Designing a minibinder for a DUF569 protein

The surface this binder covers is made mostly of loops, rich in proline and glycine, with exposed hydrophobic side chains and a rim of lysines and arginines. It belongs to a DUF569 domain-containing protein from the plant order Lamiales. All structures and binding outcomes here are computed, and none has been measured.

Target sequence: MDIFLKAKTIRLISHKDKYLKAEEDRVTISLSRDGSAKNTIWIVEFVEGKDCIQLKSCFGTYLTASSLPFLPGVTGKKVIQTWPSQCDSATEWEPLRDGMQVRMRSLWGNFLRPNGGLPPWRNSITHDVPHRRKTHDKLLWDVEVVEKCPDRRRPKSTSVSPSMDSQQHDNIRRVLLNNKIDQRFAKMKCCWYPKACMRF

Starting binder, 82 residues: NIKEIVKKFIELLRKRLADMDDDAEEQLEEIERNFTQDEELYDEFMEVMEEMLEAIEKDPKERELAKIMREMMKALEKEKNQ

Structure prediction before any mutation:
Amino acid sequence: MDIFLKAKTIRLISHKDKYLKAEEDRVTISLSRDGSAKNTIWIVEFVEGKDCIQLKSCFGTYLTASSLPFLPGVTGKKVIQTWPSQCDSATEWEPLRDGMQVRMRSLWGNFLRPNGGLPPWRNSITHDVPHRRKTHDKLLWDVEVVEKCPDRRRPKSTSVSPSMDSQQHDNIRRVLLNNKIDQRFAKMKCCWYPKACMRF
Amino acid sequence: NIKEIVKKFIELLRKRLADMDDDAEEQLEEIERNFTQDEELYDEFMEVMEEMLEAIEKDPKERELAKIMREMMKALEKEKNQ
């Protein structure tokens, strides 16, 4: 979370040096080696009361973990862009830091995965479960800060956001954190009602 | 026999795909594993192959592979309809 606190806009870069891109059709998400295009820029929005962000494209659409299978007989599901909707948790992604890189987890426990290999996988984006050691490394993204945001939260402050500071310190304890993250995810599901629905 | 058909397409792709890498191998293994077990999955397998072929046809480097795949799919459809 801390890497995103100072970022207004970002690019996400895969392990193959490809950029997460929103296609002009306003539905498709893909990968591109062109790191200068505006449709590889994502606006970071924090979800109040959660350790999640939403990523908004230059079109105003959101990165979305859909329930649609990528292909028959494969485990991956489509990652798409969707227009804003009230109470849509499919657009909420939990960043899990690993050194200077992050994995992006949907509320359903799947990870944002850049695909290579065969067409139609090549340059596609899915969300999928981590099955193997090699798959874990393929789920790591570099974060390029494109536009900085004034930091309203001081890193050394006695601020009311110790969870963000503790997430910054928890990188060393990532093995034990997997069990704690699973417990936090379960608690989030149990208490998950959209704030708009809860208020008034 | 769907097992032999699936293995034929997998072998063609391994042999002829210009940019074969470890991601492509993983994807081919997943297809082979999932489609060799049940004759009822033949239509689904052919849908996956058609989607792959349509994408391959768009790549100039893969025109010969696309031609071979199209001929194989046409021959299989002829056999099924007999």
């Amino acid at each position: 979370m801390d890497i995103f606190l100072k970022a207004k806009t970002i690019r996400l870069i895969s392990h193959k040096d490809k950029y997460l891109k929103a296609e002009e059709d306003r539905v498709t998400i893909s990968l591109s080696r062109d790191g200068s295009a505006k449709n590889t820029i994502w606006i970071v929005e924090f979800v109040e009361g959660k350790d999640c962000i939403q990523l908004k494209s230059c079109f105003g659409t959101y990165l979305t973990a859909s329930s649609l299978p990528f292909l028959p007989g494969v485990t991956g599901k489509k990652v798409i862009q969707t227009w804003p909707s009230q109470c849509d948790s499919a657009t909420e992604w939990e960043p899990l830091r690993d050194g200077m890189q992050v994995r992006m987890r949907s509320l359903w426990g799947n990870f944002l995965r850049p695909n290579g290999g065969l067409p139609p996988w090549r340059n596609s984006i899915t969300h999928d479960v981590p099955h193997r050691r090699k798959t874990h490394d393929k789920l790591l993204w570099d974060v390029e800060v494109v536009e900085k945001c004034p930091d309203r939260r001081r890193p050394k402050s006695t601020s009311v956001s110790p969870s963000m500071d503790s997430q910054q310190h928890d990188n060393i304890r990532r093995v034990l954190l997997n069990n704690k993250i699973d417990q936090r995810f379960a608690k989030m599901k149990c208490c998950w009602y959209p704030k708009a629905c809860m208020r008034f | 026999n769907i097992k032999e058909i699936v293995k034929k397409f997998i072998e063609l792709l391994r042999k002829r795909l210009a940019d074969m890498d470890d991601d492509a191998e993983e994807q081919l293994e997943e297809i082979e594993r999932n489609f060799t077990q049940d004759e009822e999955l033949y239509d689904e397998f052919m849908e996956v192959m058609e989607e792959m072929l349509e994408a391959i046809e768009k790549d100039p480097k893969e025109r010969e592979l696309a031609k071979i795949m199209r001929e194989m799919m046409k021959a299989l459809e002829k056999e099924k309809n007999q």

At the start, the binder's second and third helices lie across two target loops, one running through P72, G73, V74 and T75, the other from G116 to R122. The binder's L17, A24, L28 and M52 gather around the target's L118, while its acidic residues pair with the target's K16, R113, R122 and K138. Each mutant carries one edit to the binder and is compared with the template, meaning the best design so far.

What does D21→S do? The binder's D21 lies in a loop and forms a salt bridge with the target's K16.

Prediction: The edit is expected to hurt. S21 only grazes the target's G116, G117 and L118, and the binder settles differently. Its E30 gains a salt bridge with the target's R132, but this apparently does not make up for losing the charge opposite K16.

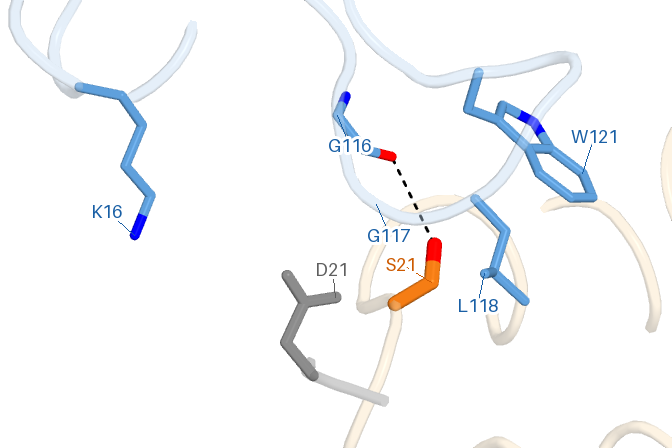
D21→S beside the target's K16, G116, G117, L118 and W121, with the old side chain gray, the new one orange and target residues blue. Each close-up shows one of several predicted models, with close polar atoms joined by dashes; the description keeps to bonds found in a majority of the models.

How does N34→H fare? N34, in the binder's second helix, rests against the target's G73 and hydrogen-bonds to its backbone.

Prediction: Predicted affinity is higher, and H34 enters the template. The histidine stays against G73 without the hydrogen bond, and the binder's D23 now touches the target's G116. A flat ring may cover the exposed glycine better than a small amide does.

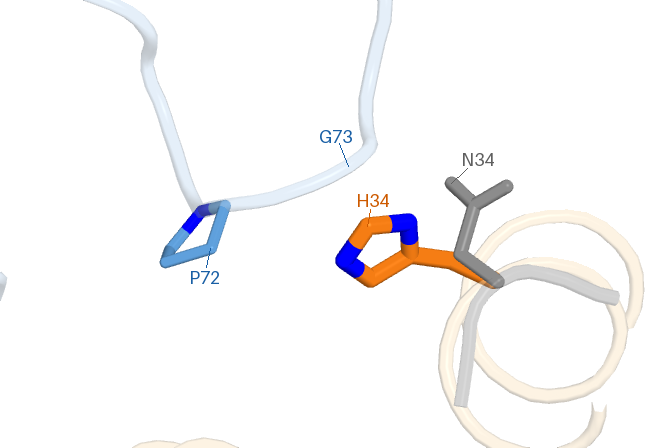
N34→H near the target's P72 and G73, with the old binder superposed on the new pose.

What follows from E62→K? The binder's E62 is a loop residue that just brushes the target's R122.

Prediction: A large drop in affinity is expected. K62 puts a positive charge beside R122, and the binder's D59 loses its salt bridge to that arginine. Repulsion is the likely cause.

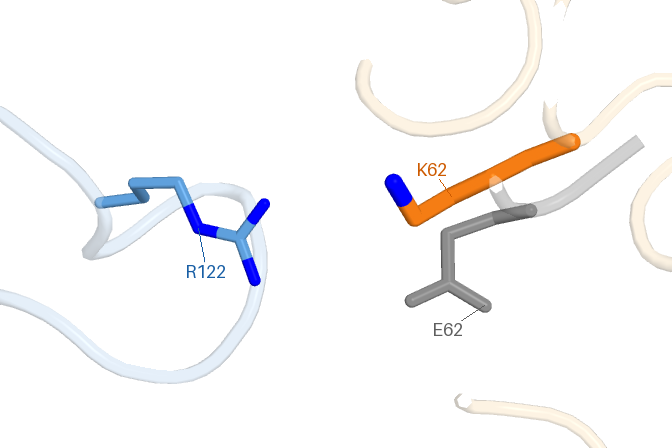
E62→K beside the target's R122.

Does L28→I make a difference? L28, in the second helix, lies against the target's L118.

Prediction: Modelled affinity is lower. I28 touches the same leucine, so the contacts alone do not explain the loss. Isoleucine branches closer to the backbone and may fit less snugly.

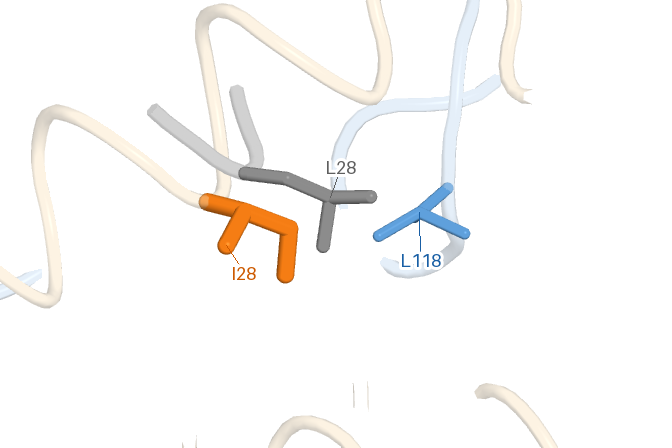
L28→I beside the target's L118.

What about E25→Q? E25 is also in the second helix and has no lasting contact with the target.

Prediction: This edit is expected to help, and the template keeps it along with H34. Q25 makes no lasting contact either, so the interface offers no direct explanation. Removing a charge from an acidic stretch of the binder might steady the helix.

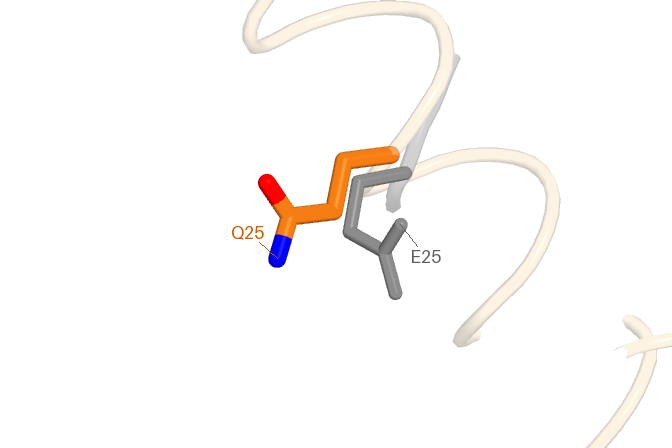
E25→Q, with no target residue near enough to be drawn.

What happens with E26→H? From the second helix, E26 forms salt bridges with the target's R113 and K138.

Prediction: The mutant's predicted affinity is far lower. H26 loses these bridges and only skims the target's H131. A mostly neutral ring is probably a poor substitute for a carboxylate between positive side chains.

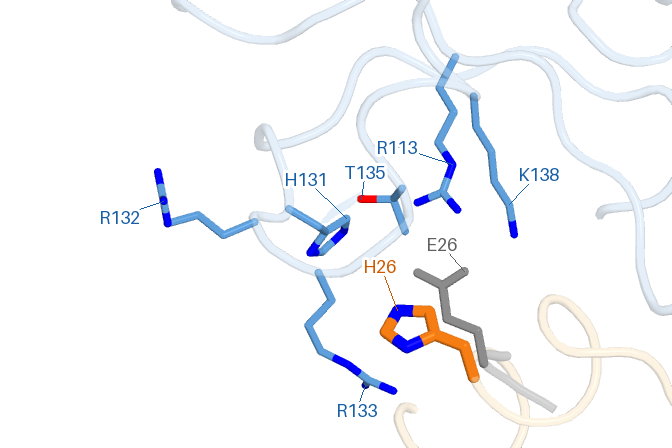
E26→H among the target's R113, H131, R132, R133, T135 and K138.

How does I31→V compare with the template? I31, in the second helix, leans on the target's W121.

Prediction: The edit is expected to hurt badly. V31 still reaches W121, but valine is one carbon smaller and may leave a gap against the broad indole ring.

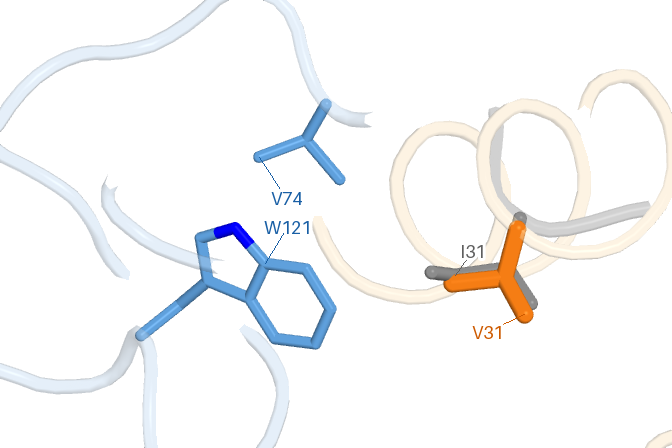
I31→V near the target's V74 and W121.

What is the effect of E44→K? E44, in the binder's third helix, sits against the target's P72.

Prediction: Computed affinity falls sharply. K44 has no stable contact with the target, and the binder's L17 loses touch with the target's L118. Lysine may be unable to take up the glutamate's place beside P72, with effects that spread across the interface.

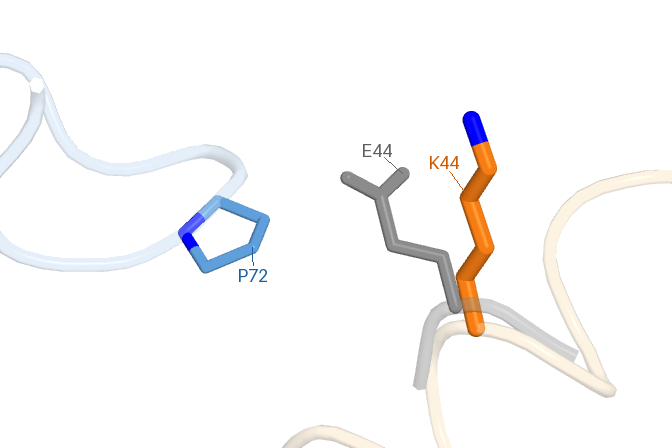
E44→K near the target's P72.

And F35→L? F35, in the second helix, makes only glancing contact with the target's P72.

Prediction: Much weaker binding is predicted. L35 keeps no hold on the target, and the binder moves. Its L41, V48 and E51 gain contacts with the target's P72, W121 and P120 respectively, but E26 loses its salt bridges and E30 leaves the target's V74. The phenylalanine may matter chiefly by bracing the binder's helices in position.

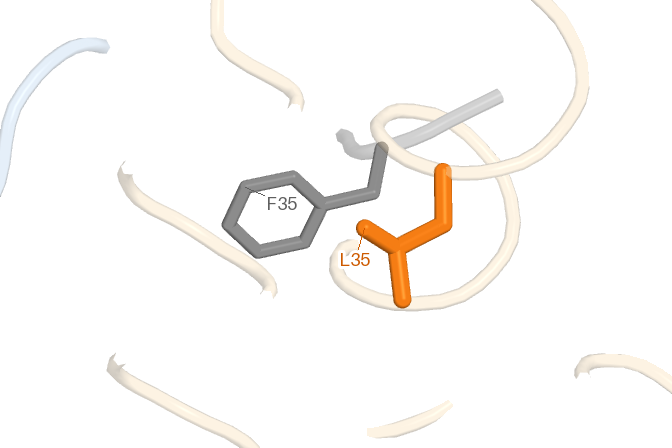
F35→L, with the old binder superposed on the new pose and no target residue near enough to be drawn.

What does E30→D change? In the template, this second-helix glutamate touches the target's V74, hydrogen-bonds to the side chain and backbone of T75, and forms a salt bridge with R132.

Prediction: Predicted affinity is lower. D30 maintains none of these contacts. It has the same charge but is one methylene shorter, which probably leaves its partners out of reach.

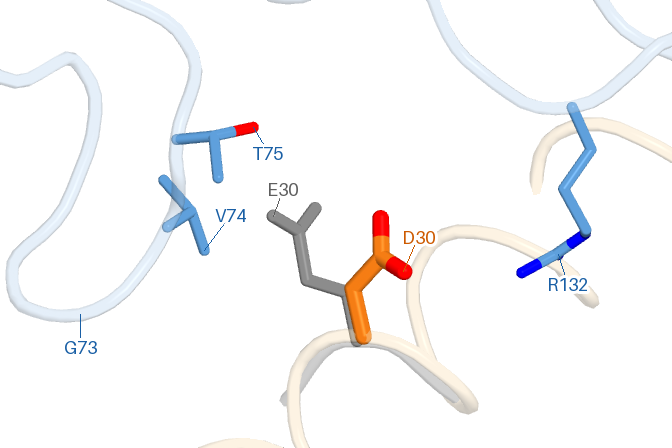
E30→D near the target's G73, V74, T75 and R132.

Where does M52→R lead? M52, in the third helix, nestles against the target's P120 and W121.

Prediction: This one is expected to hurt a great deal. R52 hydrogen-bonds to the target backbone at P120, R122 and N123 and touches P120 and S124, but no longer W121. The binder repositions, making some new contacts while A24 leaves the target's L118 and E26 loses its salt bridges. Putting a charge into this hydrophobic patch likely costs more than the hydrogen bonds return.

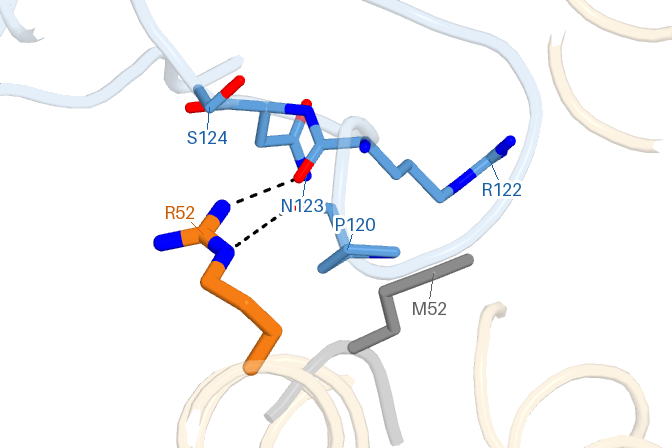
M52→R by the target's P120, R122, N123 and S124, with the old binder superposed on the new pose.

What comes of E44→Y? The template's glutamate at this third-helix position still rests on the target's P72.

Prediction: Affinity is predicted to be far lower. Y44 touches P72 and also the target's I181, R184, F185 and M188, and the binder's H34 and V48 find new contacts. However, V48 leaves the target's P72, E51 leaves L71 and, as with lysine here, L17 leaves L118. Both replacements seem to disturb how the binder sits, and both remove a negative charge that may suit this basic target.

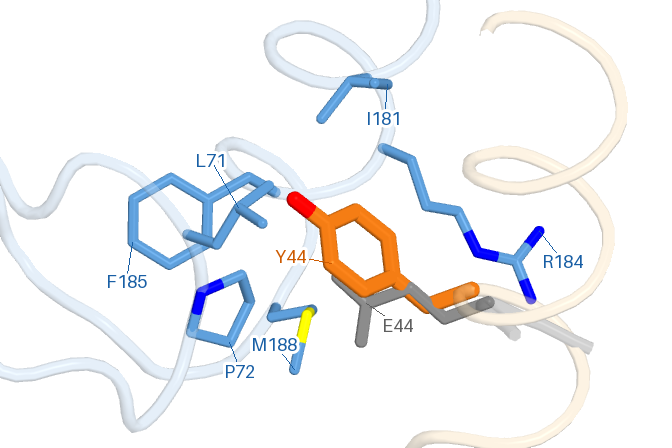
E44→Y among the target's L71, P72, I181, R184, F185 and M188, with the old binder superposed on the new pose.

How does L28→M turn out? Position 28 of the template is still leucine, in contact with the target's L118.

Prediction: The edit is expected to hurt. M28 keeps the contact, as isoleucine did. Since both hydrophobic replacements fall short, leucine's particular shape probably matters here.

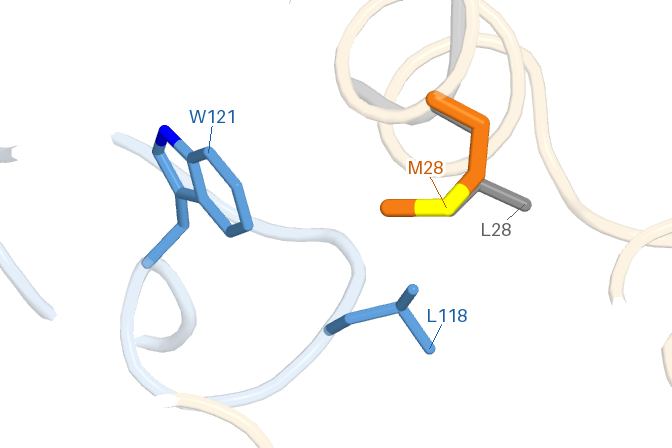
L28→M near the target's L118 and W121.

What does E51→I bring? E51, in the third helix, lies against the target's L71.

Prediction: Predicted affinity rises, and I51 joins H34 and Q25 in the template. The isoleucine contacts I181 and R184 on a target helix instead of L71. A nonpolar side chain plausibly suits I181 and the hydrocarbon stem of R184 better than a carboxylate would.

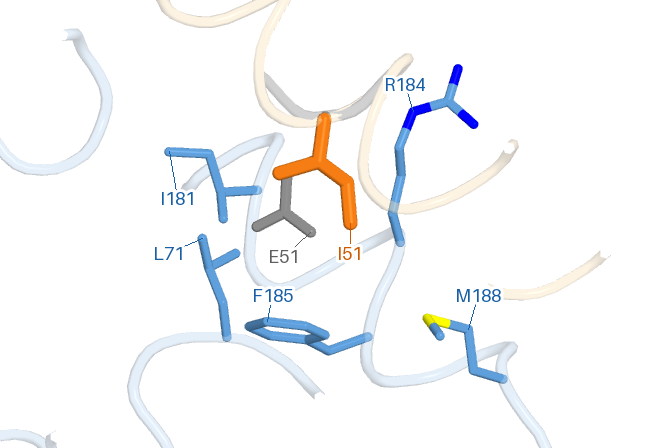
E51→I near the target's L71, I181, R184, F185 and M188, with the old binder superposed on the new pose.

What happens with E62→F? In the current template, this loop glutamate lies along the target's R122 and forms a salt bridge with it.

Prediction: Little change in affinity is expected, and the template keeps E62. F62 touches the target's L118, P119 and R122, which may offset the lost bridge. Together with the lysine mutant, this suggests that avoiding a positive charge here matters more than having a negative one.

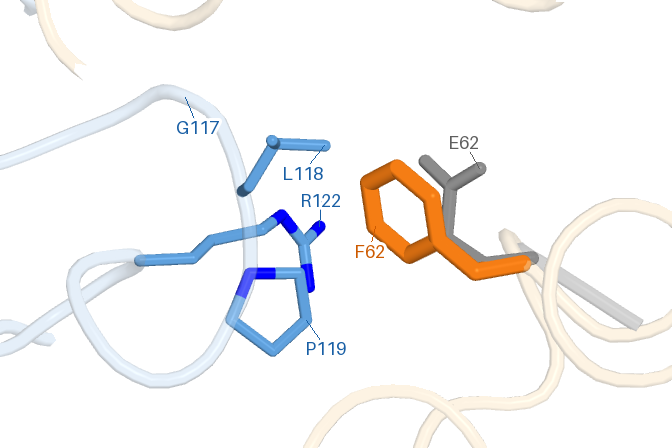
E62→F near the target's G117, L118, P119 and R122.

Does E54→D matter? E54, in the third helix, both rests against the target's R184 and pairs with its charge.

Prediction: Modelled affinity is about the same, and E54 stays. D54 gives up the close packing but keeps the salt bridge, so charge seems to count for more than length at this position.

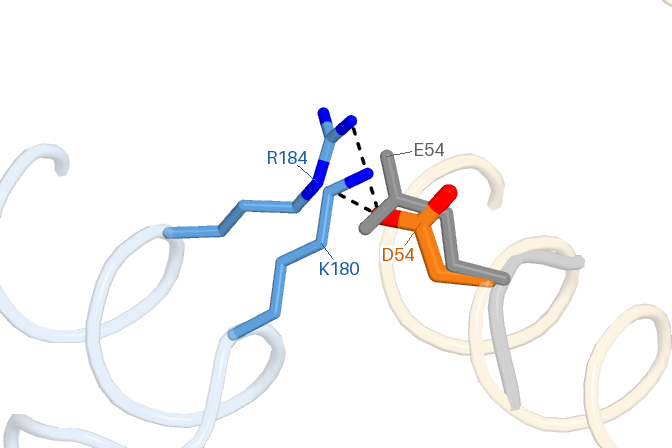
E54→D near the target's K180 and R184.

What results from E30→I? The template's E30, in the second helix, touches the target's V74 and R132, with hydrogen bonds to T75 and a salt bridge to R132.

Prediction: The edit is expected to hurt. I30 retains only the V74 contact. Aspartate kept the charge and isoleucine keeps some packing, but the site appears to need glutamate's combination of reach and carboxylate.

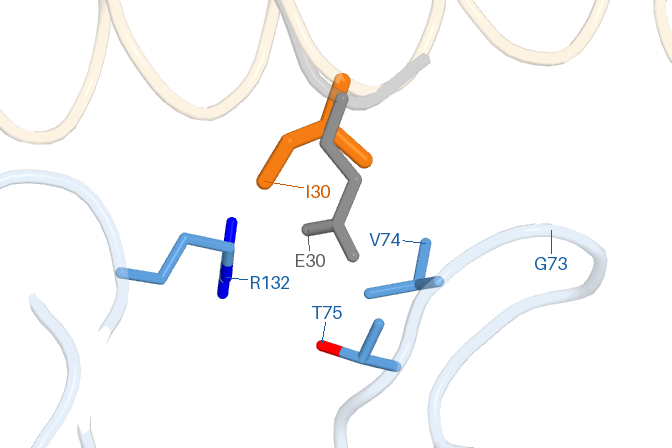
E30→I near the target's G73, V74, T75 and R132.

The best design overall carries N34→H, E25→Q and E51→I. Its predicted affinity is far higher than that of the starting binder, and its interface is modelled with confidence.

Final binder: NIKEIVKKFIELLRKRLADMDDDAQEQLEEIERHFTQDEELYDEFMEVMEIMLEAIEKDPKERELAKIMREMMKALEKEKNQ

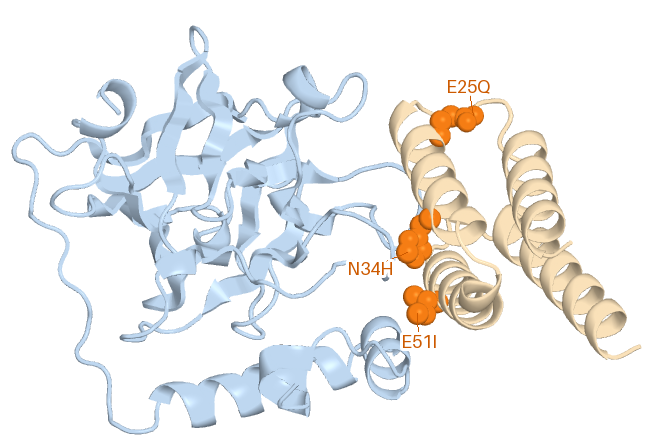
The final complex, with the target pale blue, the binder pale orange and the side chains that differ from the start as orange spheres.

For this target, the predictions favor a closely fitted hydrophobic center. The binder's L28 meets the target's L118, I31 meets W121, and M52 meets P120 and W121. Nearby, they favor histidine at binder position 34 over the target's G73 and isoleucine at 51 against I181 and R184. Phenylalanine at 35 and glutamine at 25 are also preferred, despite little or no direct contact. The binder's Q27, which hydrogen-bonds to the target backbone at G116 and L118, is part of this center too, though no mutant tests it.

Around the rim, the predictions favor acidic binder residues: D21 for the target's K16, E26 for R113 and K138, the full-length E30 for T75 and R132, and E44 beside P72. Position 54 accepts either acid opposite R184, and position 62 accepts glutamate or phenylalanine beside R122. They disfavor a positive charge at 44, 52 or 62, a tyrosine at 44, smaller side chains at 31 and 35, and a reshaped one at 28. New contacts are not expected to help when they come at the price of the binder's hold on the target's L118, R113 and K138.